The target is the alpha subunit of a bacterial acetyl/propionyl-CoA carboxylase, possibly just one domain of it.

Target sequence: MEKEGNKMIGSVLSPMPGIITEIFVQVGDKVNTEDELMILEAMKMENPIVAPVPGTVLEIKVAVQEHVQSDQVLVVIK

Starting nanobody, numbered sequentially along the chain: EVQLVESGGGVVQPGGSLRLSCVASRITVRIAWIAWYRQTPGNQRDWLATIFSTGSTFYADSVKGRFTVSRDNAKNTVYLQMNSLRPEDTALYYCRDNFGLYWGQGTLVTVSS

A model of the two together, with the target as the first chain:
Amino acid sequence: MEKEGNKMIGSVLSPMPGIITEIFVQVGDKVNTEDELMILEAMKMENPIVAPVPGTVLEIKVAVQEHVQSDQVLVVIK
Amino acid sequence: EVQLVESGGGVVQPGGSLRLSCVASRITVRIAWIAWYRQTPGNQRDWLATIFSTGSTFYADSVKGRFTVSRDNAKNTVYLQMNSLRPEDTALYYCRDNFGLYWGQGTLVTVSS
Repeated sequence: MEKEGNKMIGSVLSPMPGIITEIFVQVGDKVNTEDELMILEAMKMENPIVAPVPGTVLEIKVAVQEHVQSDQVLVVIK
Repeated sequence: EVQLVESGGGVVQPGGSLRLSCVASRITVRIAWIAWYRQTPGNQRDWLATIFSTGSTFYADSVKGRFTVSRDNAKNTVYLQMNSLRPEDTALYYCRDNFGLYWGQGTLVTVSS
């Protein structure tokens, strides 16, 4: 068994590999469930990454045009 | 706390089929991304497939055409239908959502003759 030690409560993860093409939020923004945070492009399709919980954006760990892997932390909401 | 429970694993022969279930207890699968992974001993978990809140589905090349992910909002469940199974599909299978702090126990799939 292996502990998932580098993730924290409120982490929003990438559900698959892709490229971040837009980021709609900044640190300090208040968000509600289903608010769009960013766009993940995968296989030429744009997919919104939405907030899974309400909260305040604490950290944005990615940049526009960054290639991301599955399970990579994108943003932290607290 | 979000909990996802994997089930439906078992022993099948090559060419067989299984349907795995991922049941959510604290979130609505309608609004969560759900992704499937698998892991063999000594290796990292491999991404297999994702269903987005929009209903869009995506697959890794290794399973494309053989595996299908679907969602049943009334049962708050996501399924992985696995067809044309091969010995290399033998692994512990996990589902994961966008709150992903911990991995569950997984469900074991064994494909052998």

None of these binders has been made or assayed, so every structure and binding effect is a prediction.

Round 1 tries S56V+N98D+F99Y+G100F, and predicted affinity decreases. In the starting binder, Phe99 of CDR3 rests against target Pro52 and Val53, while Asn98, Gly100 and the CDR2 residue Ser56 only graze the target. Added charge and bulk may disturb CDR3, but the variant has no reliable pose, and no single substitution can be blamed.

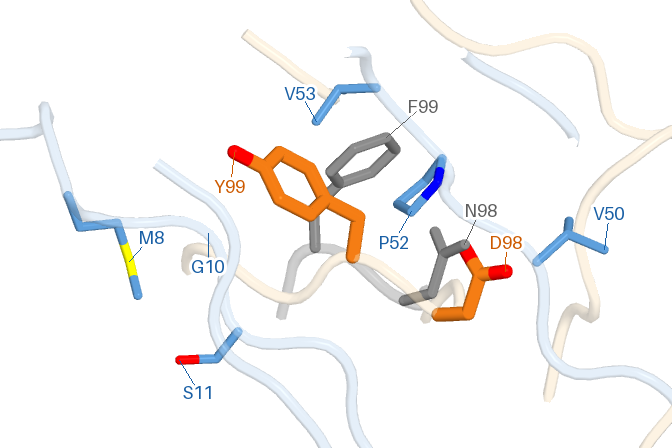
F99Y and N98D near target Val50, Pro52 and Val53, with old side chains gray, new ones orange and target residues blue. Throughout, dashed lines are the polar contacts of just the one model drawn; a bond that most other predictions lack is treated as absent in the text.

With A35W+F58M in round 2, predicted affinity decreases and the pose is again uncertain. Binder Phe58, in CDR2, lies against target Met16, Ala42, Met43, Met45 and Asn47. Methionine keeps the hydrophobicity but lacks the flat, rigid ring. Alternatively, tryptophan may not fit in CDR1 where Ala35 just reaches target Pro15.

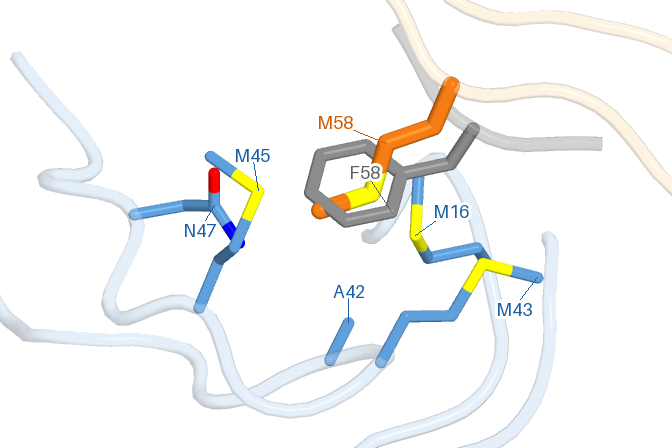
F58M beside target Met16, Met43 and Met45.

Round 3, I31Q+F58Y, leaves predicted affinity about the same. Binder Tyr58 keeps the packing of phenylalanine and adds a hydrogen bond to target Asn47, while position 31 in CDR1 makes no steady contact with either side chain. An extra hydrogen bond need not pay, since polar groups give up water to form it. The starting design remains the parent sequence.

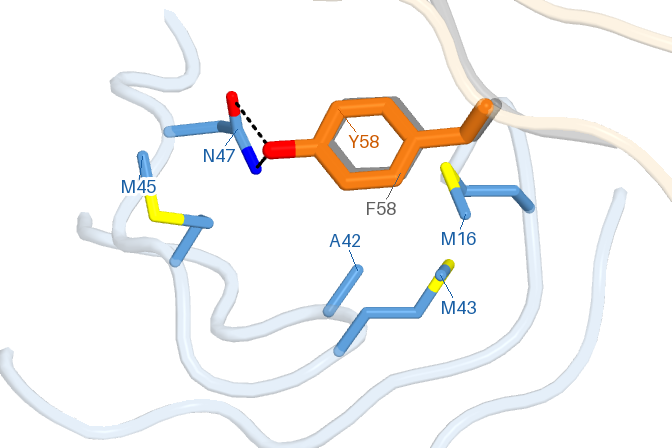
F58Y beside target Met16, Met45 and Asn47.

Predicted affinity decreases sharply in round 4, with R30E+I31D+R96F+L101A. Binder Arg30 and Arg96 had formed salt bridges with target Glu34 and Asp71, and binder Leu101 had packed against target Lys7 and Met8. No dependable pose emerges. Removing both arginines and adding acids to CDR1 plausibly sets up repulsion, although shortening the leucine may also cost.

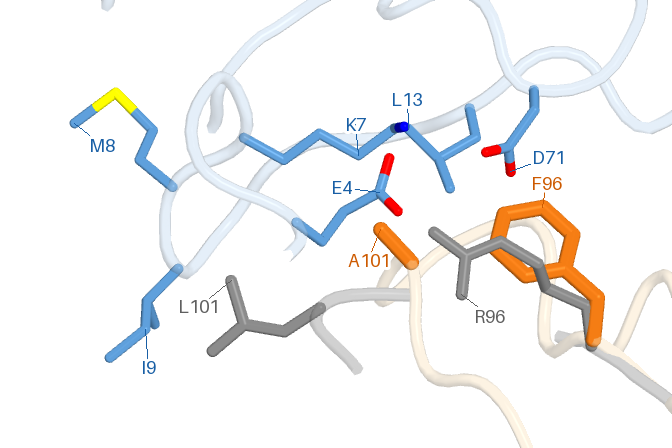
L101A and R96F near target Lys7, Met8 and Asp71, with the variant laid onto the parent's pose.

Round 5 tests F58K alone, and predicted affinity decreases. The model can no longer place the binder with confidence. This isolates binder position 58: a flexible, charged side chain is probably a poor replacement for a ring lying against target Met16, Met43 and Met45.

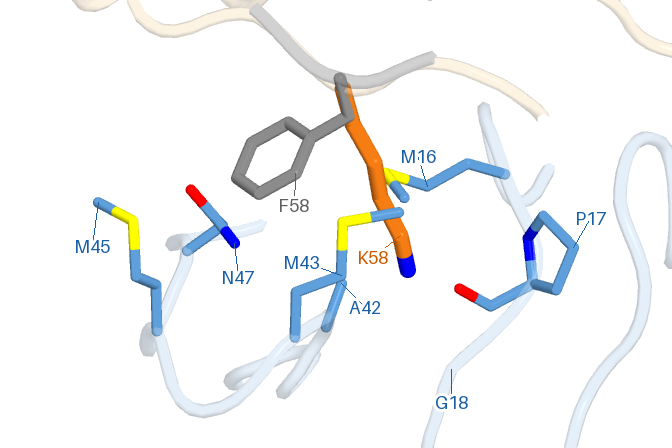
F58K near target Met16, Met43 and Met45, with the variant laid onto the parent's pose.

N98H, in round 6, makes little difference to predicted affinity. Binder Asn98 had brushed target Ser11, Val12, Leu13, Val50 and Pro52, whereas histidine settles against Pro52. That contact brings no evident gain, and the substitution is not kept.

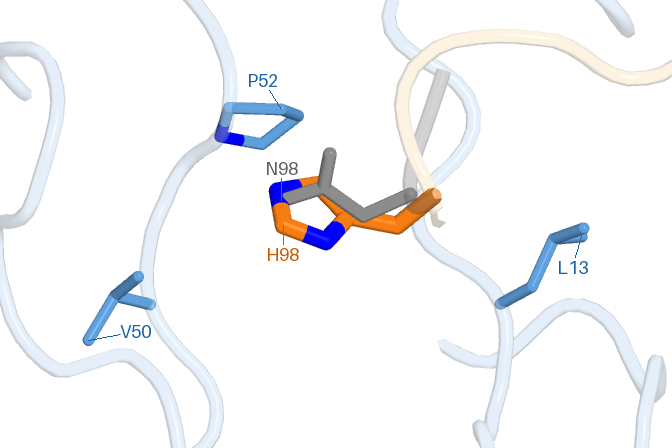
N98H beside target Leu13, Val50 and Pro52.

For round 7, T28I+I31G+N98M+G100F, predicted affinity decreases. Binder Thr28 and Ile31 had no steady target contacts, and Asn98 and Gly100 had only marginal ones. Without a reliable pose the cause stays open, though G100F also appeared in round 1, and a large ring may crowd CDR3.

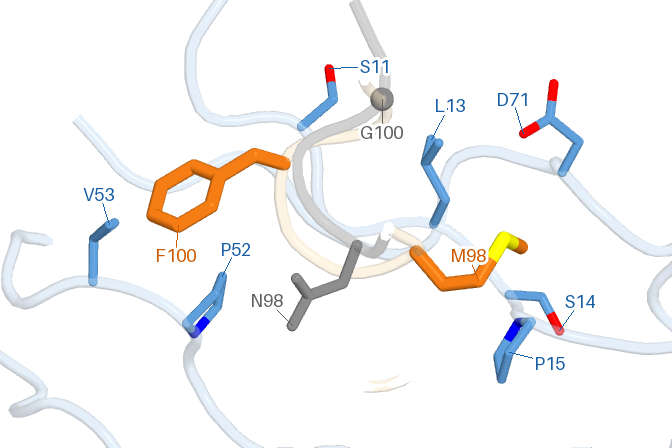
N98M and G100F near target Leu13, Pro15 and Pro52, with the variant laid onto the parent's pose.

Round 8 introduces S56N+N98T, and predicted affinity increases. Binder Ser56 had only grazed target Met45, but the longer Asn56 hydrogen-bonds to target Asn47. Binder Thr98 packs against target Val12 and Pro52 and makes a backbone-to-backbone hydrogen bond with target Leu13. Threonine favors an extended backbone, which may encourage that pairing.

Elsewhere, binder Ile31 reaches target Pro52, binder Trp33 hydrogen-bonds to the backbone of target Leu13, and binder Phe52 meets target Leu40. The two substitutions are not tested separately, and both pass into the new parent sequence.

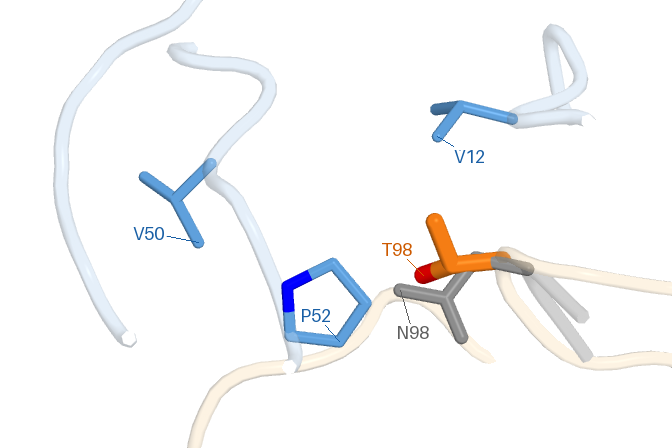
N98T beside target Val12, Val50 and Pro52.

In round 9, F52L+F58L+L101Y+Y102R causes a large decrease in predicted affinity. Binder Phe52 had covered target Pro15, Met16, Leu40, Asn47 and Ile49, next to the patch under Phe58. Two leucines probably cannot replace that aromatic surface. The pose is unresolved, however, and CDR3 also changes, where binder Leu101 had packed against target Lys7 and Ile9 and binder Tyr102 had brushed target Lys3.

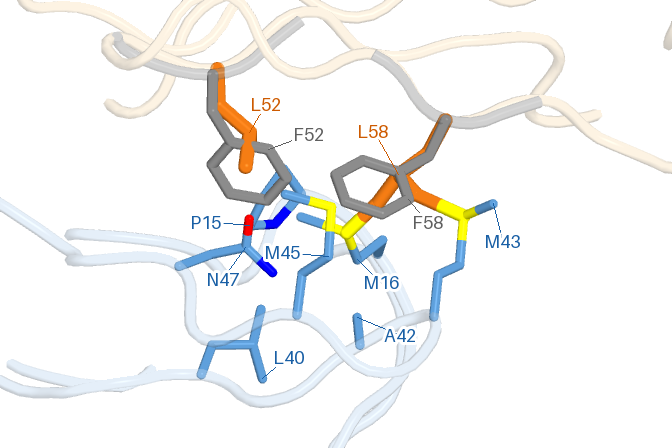
F58L and F52L near target Pro15, Met16, Met45 and Asn47.

Round 10 pairs F58E+Y102K, and predicted affinity decreases steeply. No trustworthy pose is found. Glutamate at binder position 58 would bring a charge to the methionine-rich patch, a likely cost given round 5. Lysine at position 102 could also be repelled by target Lys3.

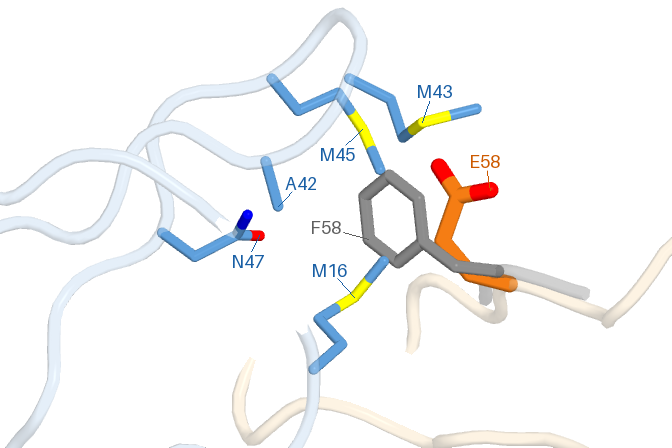
F58E near target Met16, Met43 and Met45.

With I31G alone in round 11, predicted affinity increases. Binder Ile31 had packed against target Glu34 and Pro52, whereas glycine only skims target Pro48 and Val50. Binder Arg45 and Trp103 gain a salt bridge and a hydrogen bond, respectively, with target Glu4, and binder Thr50 meets target Met16. Losses include the bridge from binder Arg30 to target Glu34 and the hydrogen bond from binder Tyr37 to target Ser70.

Removing the side chain may let the binder settle differently. I31G joins the parent sequence, although it was part of the round 7 set, showing how companions or background can mask a useful change.

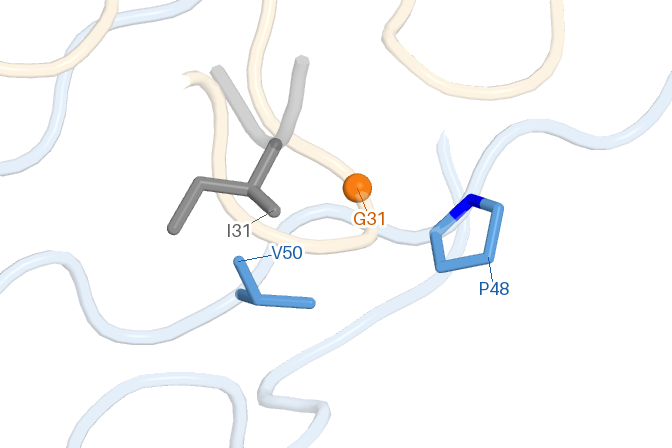
I31G near target Pro48 and Val50, with the old binder laid onto the new pose.

Round 12 makes T28I+V29S+A32F+G100V, and predicted affinity increases. Binder Val29 had packed against target Glu34, and serine now hydrogen-bonds to it, a more natural match for a carboxylate. Binder Ile28, Phe32 and Val100 have no steady target contacts, though they might shape the loops. The bonds to target Glu4 disappear, so they seem dispensable. All four substitutions are carried forward, with the credit undivided.

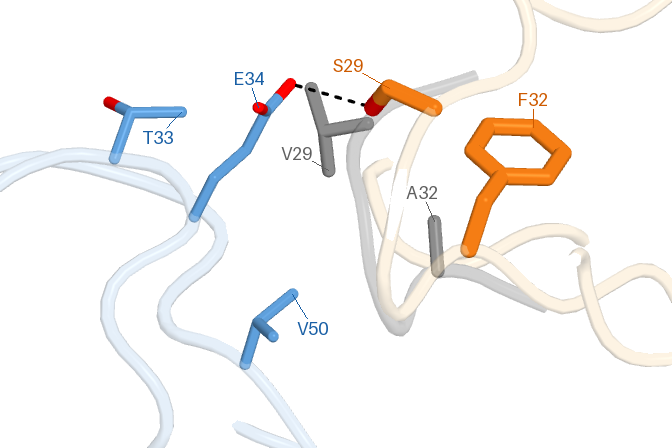
V29S and A32F near target Thr33, Glu34 and Val50.

A large decrease in predicted affinity follows G31P+F58Y+L101K+Y102Q in round 13. Binder Tyr58 keeps its packing and bonds to target Asn47, as in round 3, so suspicion falls elsewhere. Binder Leu101 had packed against target Met8, Ile9, Ser11 and Leu13, but lysine only grazes Ser11. Glutamine loses the hydrogen bond from binder Tyr102 to the backbone of target Lys7.

Proline at binder position 31 makes no steady contact and may stiffen CDR1. Binder Phe32 gains packing on target Pro48 and Val50, while binder Arg30 loses a salt bridge it had formed with target Glu36.

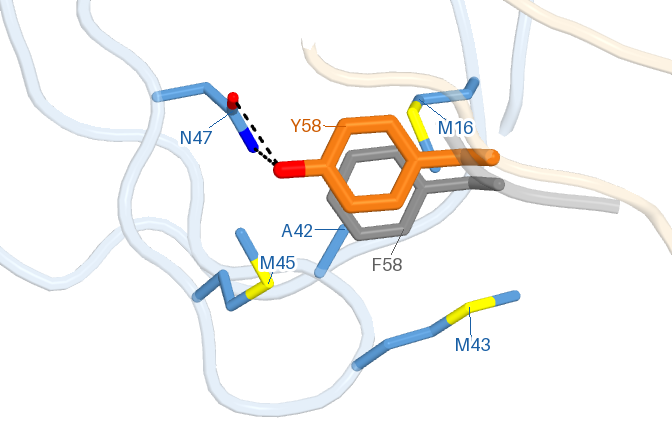
F58Y beside target Met16, Met43, Met45 and Asn47.

Round 14, G31S+N56D+F58I+R96H, also brings a sharp decrease in predicted affinity, with no reliable pose. Besides adding a side chain at binder position 31 and removing the ring at 58, it puts an acid where binder Asn56 met target Met45 and Asn47. Histidine, shorter and mostly uncharged, is unlikely to preserve the bridge from binder Arg96 to target Asp71. Any of these could contribute.

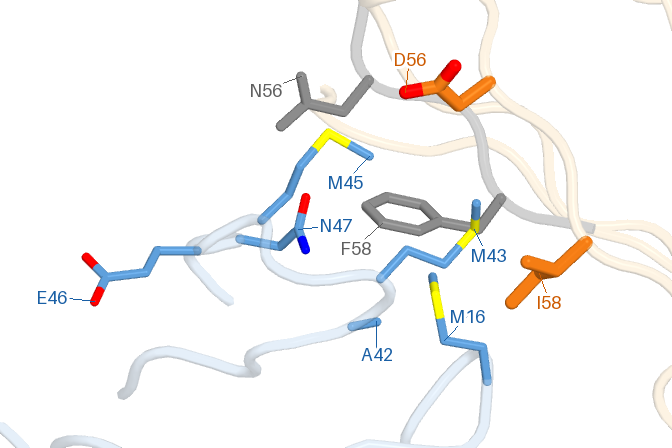
F58I and N56D near target Met45, Glu46 and Asn47.

Predicted affinity is essentially unchanged by L101I in round 15. Binder Ile101 still packs against target Met8 and Leu13, though no longer against Ile9 or Ser11. The site appears to tolerate a differently shaped aliphatic side chain. The parent sequence keeps leucine.

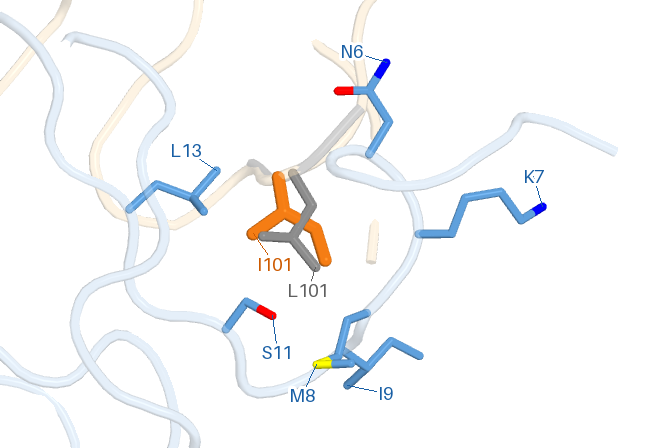
L101I beside target Met8, Ile9, Ser11 and Leu13.

Round 16 combines F99S+L101I, and predicted affinity holds about steady. Binder Phe99 had rested on target Thr33 and Pro52, while serine only brushes Pro52. Binder Ile101 now meets target Ser11 and Leu13. New contacts from binder Arg26 and Thr98 to target Pro52 may compensate for the missing ring. Neither substitution is kept.

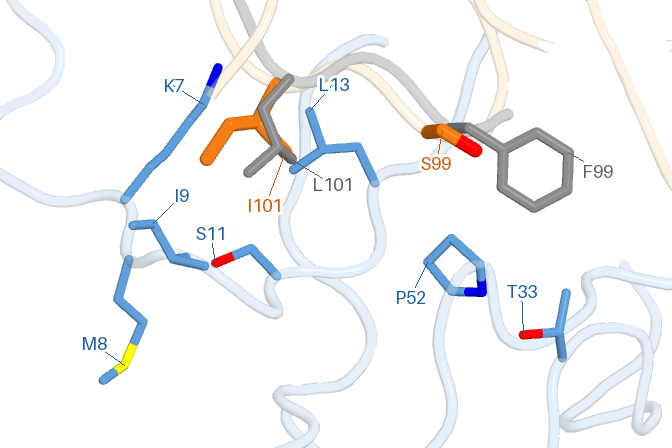
L101I and F99S near target Leu13, Thr33 and Pro52.

T57K, in round 17, has no appreciable effect on predicted affinity. Neither side chain at this CDR2 position makes steady target contact, and binder Leu101 slips off target Ile9 without evident cost. A charge seems acceptable here, unlike at neighboring position 58. The parent sequence stands.

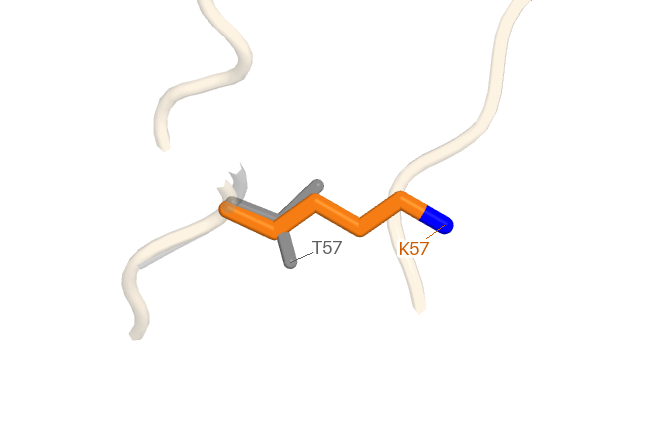
T57K, with no target residue close enough to be drawn.

The best design is that of round 12, carrying T28I+V29S+I31G+A32F+S56N+N98T+G100V. It has a confidently modelled interface and a large increase in predicted affinity over the start.

Final sequence: EVQLVESGGGVVQPGGSLRLSCVASRIISRGFWIAWYRQTPGNQRDWLATIFSTGNTFYADSVKGRFTVSRDNAKNTVYLQMNSLRPEDTALYYCRDTFVLYWGQGTLVTVSS

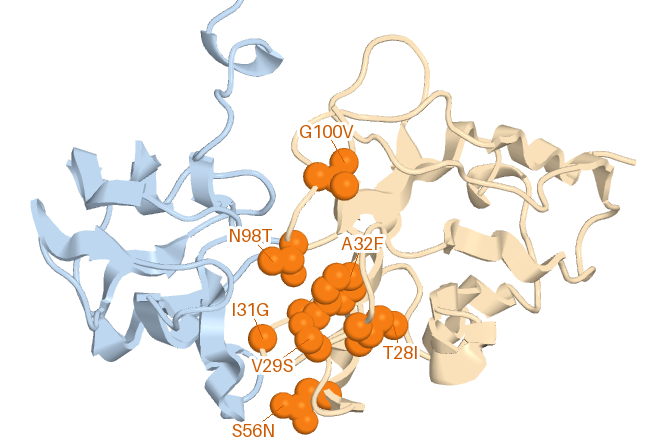
The whole final complex, with the target pale blue, the binder pale orange and side chains that differ from the start as orange spheres.

The predictions favor a binder that covers target Pro15, Met16, Pro17 and the patch from Ala42 to Asn47 with aromatic side chains, supplied by binder Trp33, Trp47, Phe52 and Phe58. Position 58 has the most evidence: tyrosine appears tolerated, while every variant lacking a ring there fares worse, though only lysine is tested alone. Binder position 101 seems to suit leucine or isoleucine against target Met8 and Leu13.

Around this core, the favored design pairs binder Ser29 with target Glu34, Arg30 with Glu36, Asn56 with Asn47 and Arg96 with Asp71, while binder Tyr37 and Tyr102 hydrogen-bond to the target backbone. It has glycine at position 31 and threonine at 98, whereas positions 57 and 99 look permissive. The predictions argue against charge at binder position 58 and, less firmly because those changes came in groups, against acids in CDR1, loss of Arg96, phenylalanine at 100, and alanine or lysine at 101.